# Substitutions in a nanobody designed against a Natrinema DUF7344 protein

A phenylalanine near the target's amino terminus stood out in the modelled site, with side chains from the nanobody's CDR1 and CDR2 loops gathered around it. The target was a DUF7344 domain-containing protein from Natrinema, and the site was a mostly helical surface mixing nonpolar and charged residues. All structures were predicted, and every binding outcome was computed from them rather than measured.

Target sequence: MSRSRTETLEFSTIAFLLASETRRRTLSRLRTVGRTTTRDLGHHLAAIERGIDFADLEAAEGPRTVTIELHHDHLPRLDEHGVVEYDSAESQVETGPNFEEVAPIVQRFERTDSR

Starting nanobody: QVQLQESGGGLVQAGGSLRLSCAASGSTSSIIIMGWYRQAPGKQRELVAAILIIGRTRYANSVKGRFTISRDNAANTVYLQMNSLKPEDTAVYYCNVLTIERGTGLLKYWGQGTQVTVSS

The two are predicted to dock like this:
Amino acid sequence: MSRSRTETLEFSTIAFLLASETRRRTLSRLRTVGRTTTRDLGHHLAAIERGIDFADLEAAEGPRTVTIELHHDHLPRLDEHGVVEYDSAESQVETGPNFEEVAPIVQRFERTDSR
Amino acid sequence: QVQLQESGGGLVQAGGSLRLSCAASGSTSSIIIMGWYRQAPGKQRELVAAILIIGRTRYANSVKGRFTISRDNAANTVYLQMNSLKPEDTAVYYCNVLTIERGTGLLKYWGQGTQVTVSS
Repeated sequence: MSRSRTETLEFSTIAFLLASETRRRTLSRLRTVGRTTTRDLGHHLAAIERGIDFADLEAAEGPRTVTIELHHDHLPRLDEHGVVEYDSAESQVETGPNFEEVAPIVQRFERTDSR
Repeated sequence: QVQLQESGGGLVQAGGSLRLSCAASGSTSSIIIMGWYRQAPGKQRELVAAILIIGRTRYANSVKGRFTISRDNAANTVYLQMNSLKPEDTAVYYCNVLTIERGTGLLKYWGQGTQVTVSS
């Protein structure tokens, strides 16, 4: 067996990954869209925090900050454990082989994405 | 904001069975993992079995095939059915619940522990 990224996740790893609100919101979004760019994901997450339309967010500093955090911290950690497949060179992220171990849990904490 | 109440420990002969129970009350909708750990004297506490709120289970290799973890959703109670008990299963067994709570993040709750003693 060659790949650690397809191994069943330890409970401590699941707890660690789900402790971050940004990571939980990322998983919620990916459950809906399956695949996205880091830019679109960053804008989506920033819009949720501020409660403004996606288009109005293009001029704000918020999406840049979130996108930086996604690139340097959150997506690599999710990718390391196979929860997402993060292609940093193409700025693409999609569900990974371990996605279904964690994403359904997140649904219990997110009331609605429309907020 | 979770309270845990354990029961079911005791003394049993090798080869026997026990069933541990842990009832969770309070903010139970925030629970993501329920489980059992054990600690023998002079040893580190170790995972025995755990169940994700979505139903998936994990077992320590030393108990696979002998122990079964299960959950009653309506009562927010987790059980550990322990069959074919061995003297090396002797330990204090602790219920553990893991929650994710808004604003606070990840919180762990522990039961008081219940003694399981397996005589040869």

Residues were numbered sequentially along each chain, not by an antibody scheme. Each trial made a substitution in the best binder so far, called the reference, which was initially the starting nanobody.

## Trial 1: Ile32→Val

Once Ile32→Val was made, the predicted interaction with the target was undermined. In CDR1, Ile32 had rested against target Ile105 and Phe109, whereas the variant could not be placed reliably. Valine is one carbon smaller and may have fallen short of this nonpolar patch. Ile32 was retained.

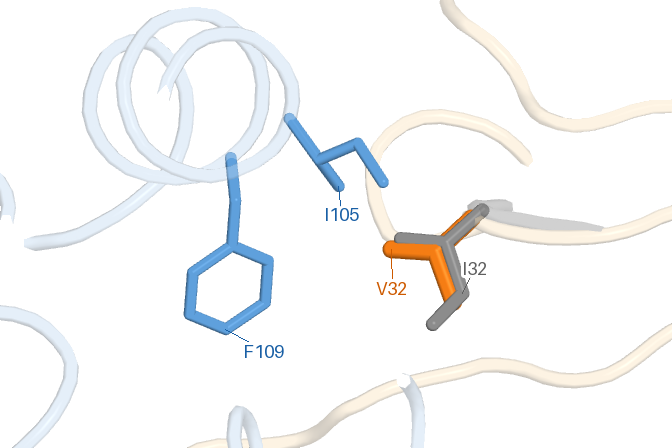
Ile32→Val beside target Ile105 and Phe109, with the old side chain gray, the new one orange and target residues blue. Dashes in these pictures mark polar contacts in a single prediction; the discussion ignores those that don't recur across predictions.

## Trial 2: Ile53→Thr

When Ile53→Thr was introduced, predicted binding declined, and the reference stood. Ile53 in CDR2 had lain against target Arg108, whose side chain offers a hydrocarbon stem as well as a charge. The smaller, more polar threonine perhaps covered it less well, although the variant's position was too uncertain to confirm this.

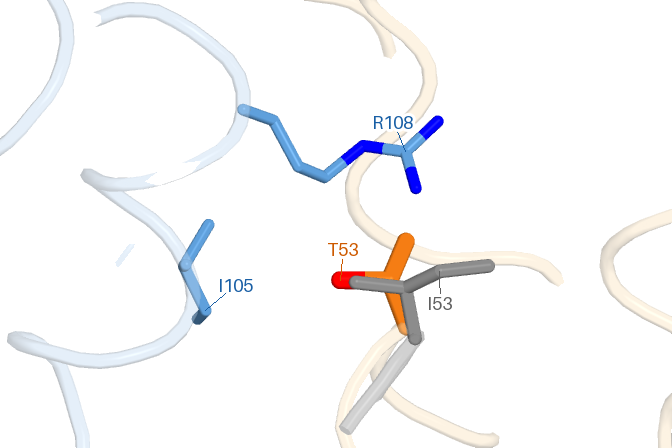
Ile53→Thr with target Ile105 and Arg108.

## Trial 3: Arg58→Pro

If the binder carried Arg58→Pro, binding was predicted to weaken greatly. Arg58 in CDR2 had contacted target Thr8 and Phe11 and hydrogen-bonded to the backbone of target Leu9. No dependable arrangement emerged with proline, which cannot donate that bond and may also have distorted the binder's backbone. The substitution was discarded.

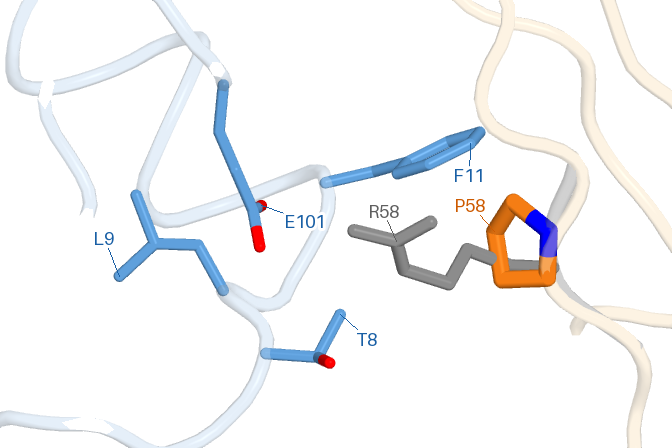
Arg58→Pro, laid onto the earlier design's pose, with target Thr8, Leu9 and Phe11.

## Trial 4: Arg56→Gly

Once Arg56→Gly was made, the computed interaction weakened, so arginine was kept. Arg56 in CDR2 had leaned on target Glu101 and formed a salt bridge with it, while glycine only grazed target Phe11. Losing the charge pair was a likely cause, possibly compounded by a more flexible loop.

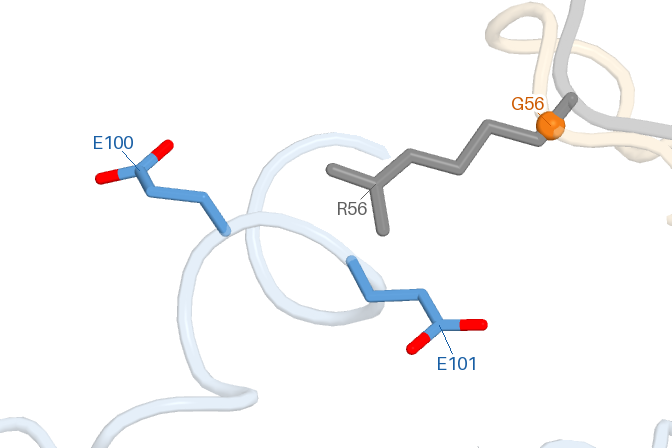
Arg56→Gly with target Glu100 and Glu101.

## Trial 5: Ile100→Arg

When Ile100→Arg was introduced, predicted binding fell sharply. Ile100 in CDR3 had nestled among target Leu18, Arg24 and Phe109, and the variant had no well-defined placement. A long, charged side chain probably suited these largely nonpolar surroundings poorly, especially near the positive charge of target Arg24. The reference was unchanged.

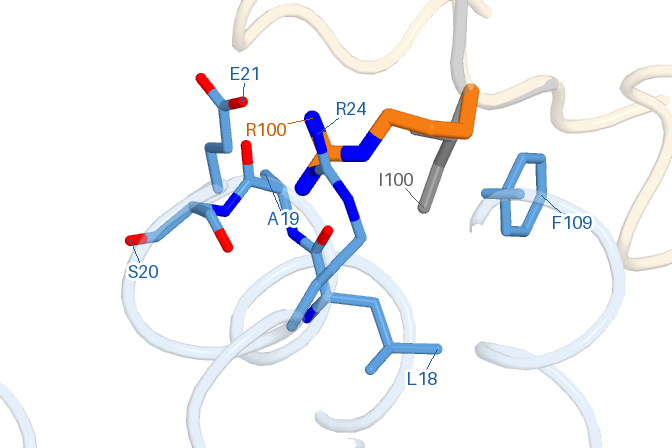
Ile100→Arg, laid onto the earlier design's pose, with target Leu18, Arg24 and Phe109.

## Trial 6: Leu52→Ile

If Leu52→Ile was introduced, binding was expected to weaken. Leu52 in CDR2 had fitted against target Phe11, Ile14 and Ile105, but the variant's contacts could not be assigned with confidence. Because isoleucine matches leucine in size and branches closer to the backbone, the result suggested that shape mattered here. Leucine stayed.

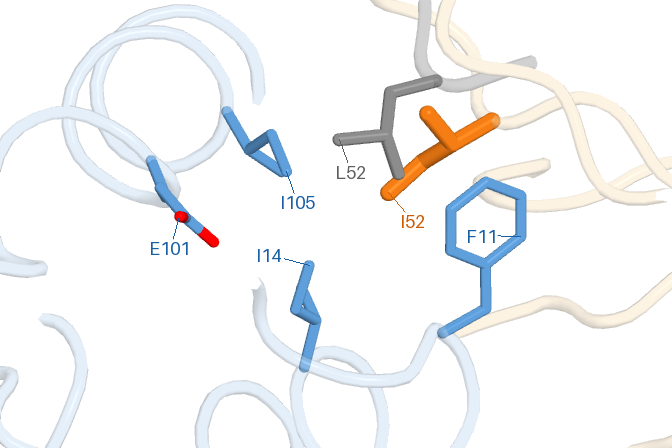
Leu52→Ile with target Phe11, Ile14 and Ile105.

## Trial 7: Ile31→Val

Once Ile31→Val was made, the predicted interaction was preserved at about the level of the reference, which was kept. Ile31 in CDR1 had only brushed target Arg108, and valine made no persistent contact, consistent with a peripheral position. Elsewhere, binder Ile32 gained contact with target Ala15, while binder Leu52 and Arg56 lost their packing against target Ile14 and Glu101, respectively.

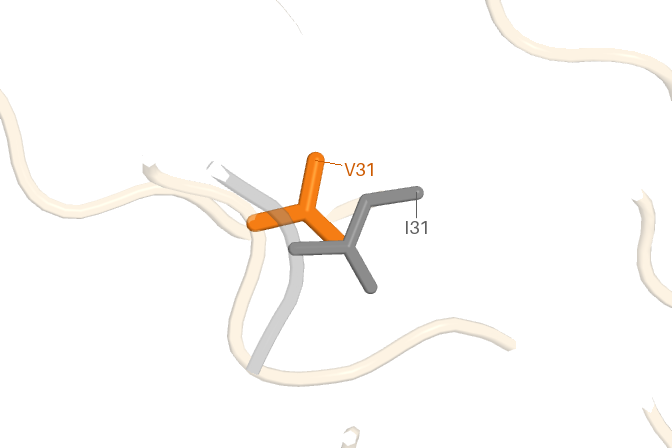
Ile31→Val, with no target residue close enough to be drawn.

## Trial 8: Ile100→Tyr

When Ile100→Tyr was introduced, modelled binding declined steeply, and the substitution was dropped. Isoleucine had sat against target Leu18, Arg24 and Phe109, whereas tyrosine yielded no trustworthy complex. Its rigid, hydroxyl-bearing ring may have been too large for that space.

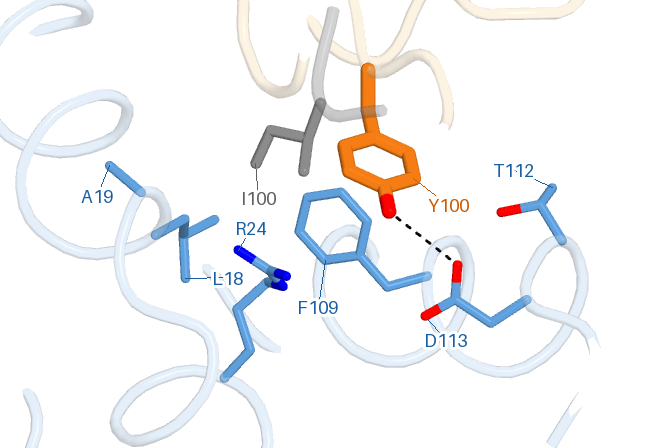
Ile100→Tyr with target Leu18, Ala19, Arg24 and Phe109.

## Trial 9: Ser30→Gly

If the binder carried Ser30→Gly, binding was predicted to improve, and this variant became the reference. Serine and glycine at this CDR1 position both merely skimmed target Phe109, so local contacts did not explain the gain. Elsewhere, binder Ile32 reached target Ala15, and binder Arg56 gained a hydrogen bond to the backbone of target Leu9 while losing its packing against target Glu101. Glycine permits backbone angles that other residues disfavor and may have let the binder settle differently.

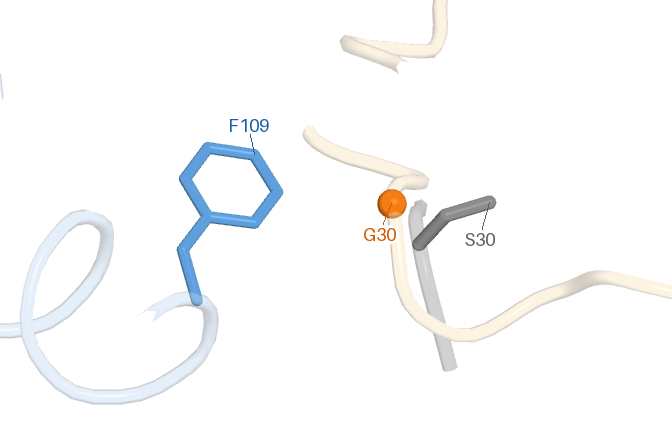
Ser30→Gly with target Phe109.

## Trial 10: Ile100→Tyr

Once Ile100→Tyr was made in the Gly30 reference, the predicted interaction was severely undermined. Here Ile100 had contacted target Leu18, Ala19 and Phe109, and the tyrosine variant again could not be positioned reliably. The change in CDR1 had apparently made no room for a ring, and isoleucine remained.

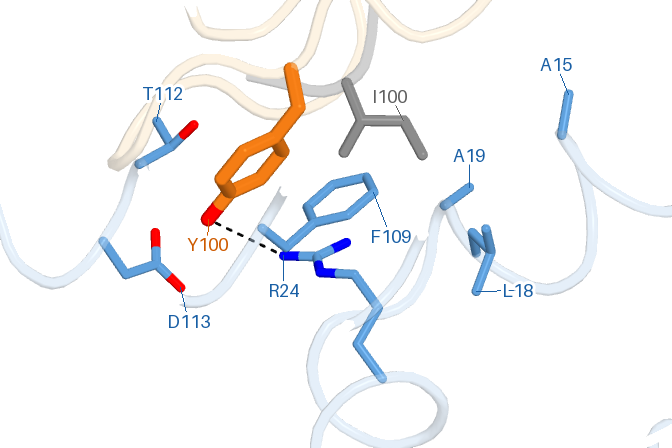
Ile100→Tyr with target Ala15, Leu18, Ala19 and Phe109.

## Trial 11: Ile33→Thr

When Ile33→Thr was introduced, predicted binding held steady, and the reference was not replaced. Both side chains at this CDR1 position lay against target Phe11, suggesting that threonine's similar branching and methyl group sufficed. Hydrogen bonds from the binder's Ser29 backbone to target Arg108 and from binder Arg56 to the target's Leu9 backbone disappeared without evident net cost.

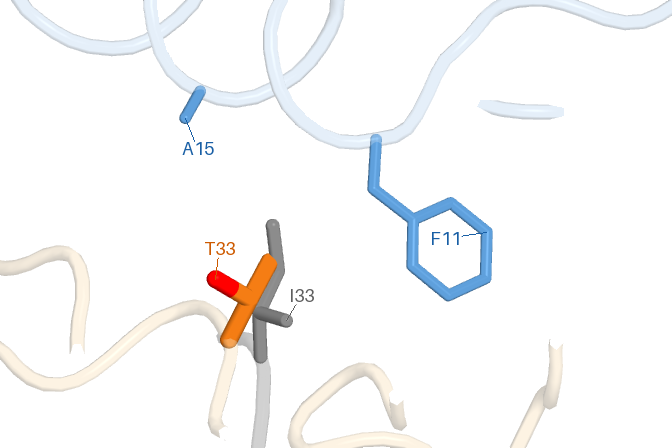
Ile33→Thr with target Phe11 and Ala15.

## Trial 12: Ile32→Phe

If Ile32→Phe was introduced, binding was computed to weaken. Phenylalanine kept isoleucine's contacts with target Ala15 and Phe109 but not with Ile105, and the binder's Ser29 backbone lost its hydrogen bond to target Arg108. Taken with the valine result, this suggested that isoleucine fitted better than either a smaller or a bulkier side chain. It was retained.

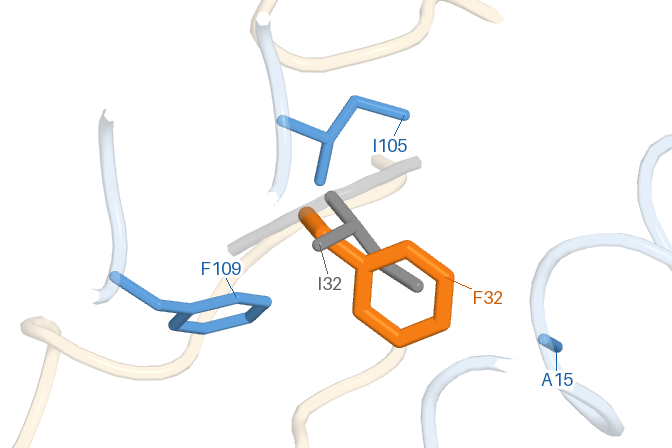
Ile32→Phe with target Ala15, Ile105 and Phe109.

## Trial 13: Ile100→Trp

Once Ile100→Trp was made, the modelled interaction became far weaker, and the reference stood. Isoleucine's fit against target Leu18, Ala19 and Phe109 gave way to an uncertain placement. Tryptophan, tyrosine and arginine differ chemically but are all larger than isoleucine, making size a plausible common cause.

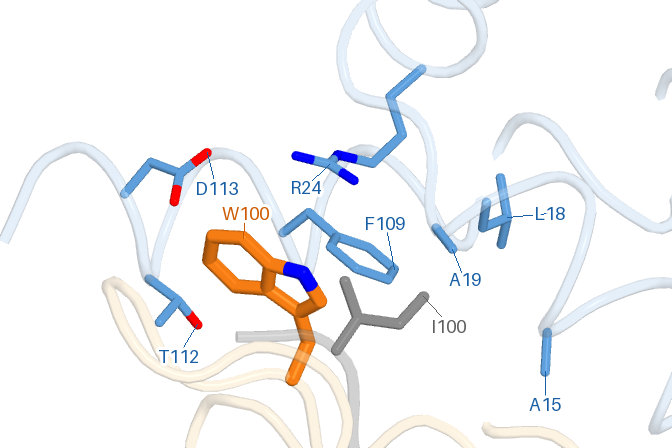
Ile100→Trp with target Leu18, Ala19, Arg24 and Phe109.

## Trial 14: Ile31→Val

When Ile31→Val was introduced into the Gly30 reference, predicted binding stayed about the same. The glancing contact with target Arg108 vanished, as did the hydrogen bond between that arginine and the binder's Ser29 backbone. Position 31 again appeared to contribute little, and valine was not adopted.

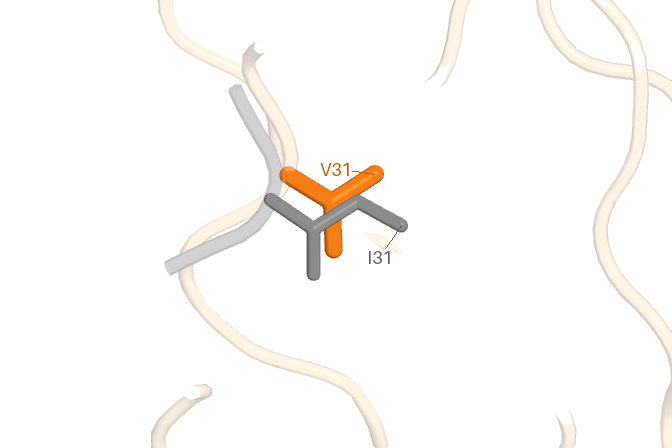
Ile31→Val, with no target residue within drawing range.

## Trial 15: Ile100→Leu

If the binder carried Ile100→Leu, binding was expected to remain much the same. Leucine kept the contacts with target Leu18 and Phe109, though not Ala19. Binder Ile54 parted from target Pro104, and binder Ser29 lost its backbone bond to target Arg108. An aliphatic side chain of equal size thus seemed acceptable, but the reference was unchanged.

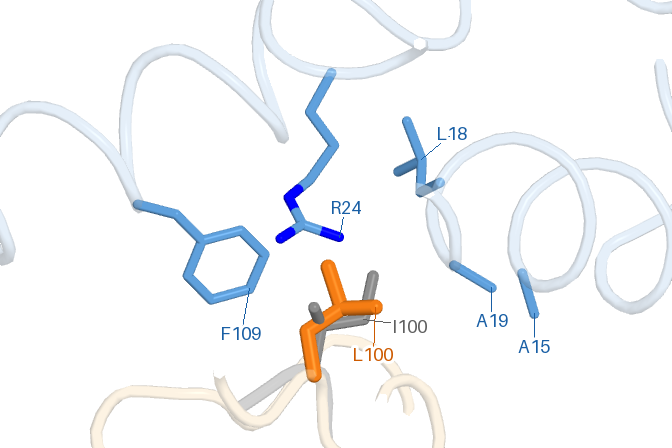
Ile100→Leu with target Leu18, Ala19 and Phe109.

## Trial 16: Leu52→Phe

Once Leu52→Phe was made, the predicted interaction was greatly weakened. Leu52 had rested on target Phe11 in this reference, and the variant found no reliable orientation. The added ring may have crowded the target's own, which, with the isoleucine result, pointed to a space shaped for leucine. The substitution was rejected.

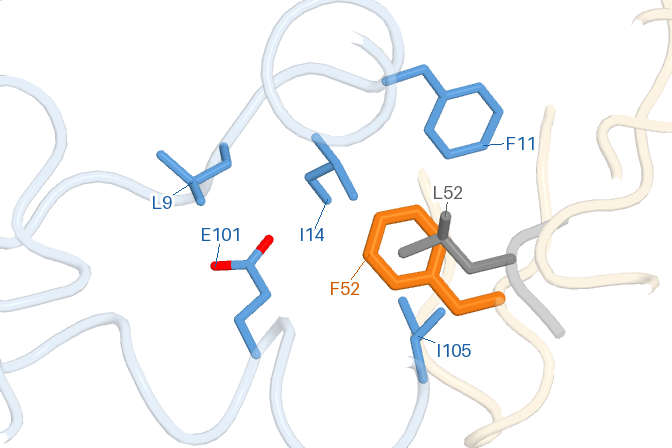
Leu52→Phe with target Phe11, Ile14 and Ile105.

## Trial 17: Thr104→Asp

When Thr104→Asp was introduced, predicted binding improved greatly, and the variant became the reference. Thr104 in CDR3 had made no lasting target contact, whereas aspartate hydrogen-bonded to the backbone of target Glu21. Its neighbors also engaged: the backbones of binder Glu101 and Gly103 hydrogen-bonded to target Arg24, and binder Gly105 formed a backbone-to-backbone hydrogen bond with target Ala19. The bond between binder Ser29 and target Arg108 was lost.

Target Glu21 lay at the start of a helix, where exposed backbone amides commonly favor a carboxylate. Aspartate may therefore have anchored CDR3 there and aligned the rest of the loop for hydrogen bonding.

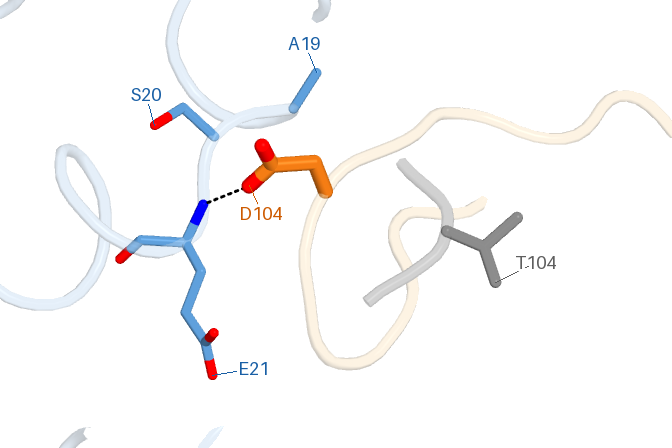
Thr104→Asp, with the old binder laid onto the new pose, beside target Ala19, Ser20 and Glu21.

## Trial 18: Ile100→Leu

If Ile100→Leu was added to the Asp104 reference, binding was predicted to stay about the same. Leucine gave up isoleucine's contact with target Arg24 but kept those with target Leu18 and Phe109, which again seemed the more important partners. Ile100 was retained.

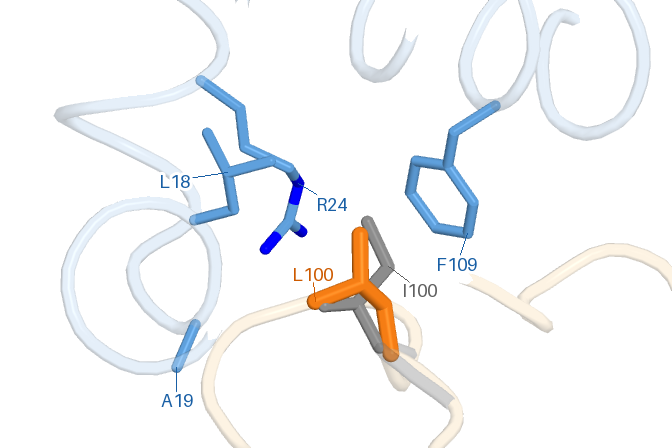
Ile100→Leu with target Leu18, Arg24 and Phe109.

## Ser30→Gly + Thr104→Asp

The best design overall carried Ser30→Gly + Thr104→Asp. It was predicted to bind far better than the starting nanobody, and its interface was modelled with confidence.

Final nanobody: QVQLQESGGGLVQAGGSLRLSCAASGSTSGIIIMGWYRQAPGKQRELVAAILIIGRTRYANSVKGRFTISRDNAANTVYLQMNSLKPEDTAVYYCNVLTIERGDGLLKYWGQGTQVTVSS

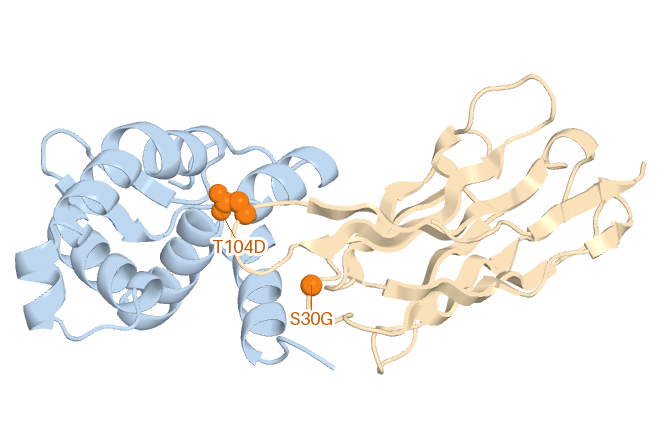
The whole final complex, with the target pale blue, the binder pale orange and the Ser30→Gly + Thr104→Asp positions as orange spheres.

The predictions favored closely fitted aliphatic side chains over the target's helices. In the final model, binder Ile32 covered target Ala15 and Ile105, binder Leu52 met target Phe11 and Ile14, and binder Ile53 lay on target Ile105 and Arg108. Binder position 100 accepted isoleucine or leucine against target Leu18 and Phe109. Binder Ala50, Ile54 and Leu106 added nonpolar contacts, and binder Arg102 formed a salt bridge with target Asp113, but these were never varied.

Around that core, the predictions favored arginine at binder positions 56 and 58, both against target Phe11 and the former paired with target Glu101. They also favored glycine at position 30 and, above all, aspartate at 104 facing the target's Glu21 backbone. Valine at 31 and threonine at 33 were tolerated. The binder changes they disfavored were aromatic rings at 32, 52 or 100, arginine at 100, valine at 32, isoleucine at 52, threonine at 53, glycine at 56 and proline at 58.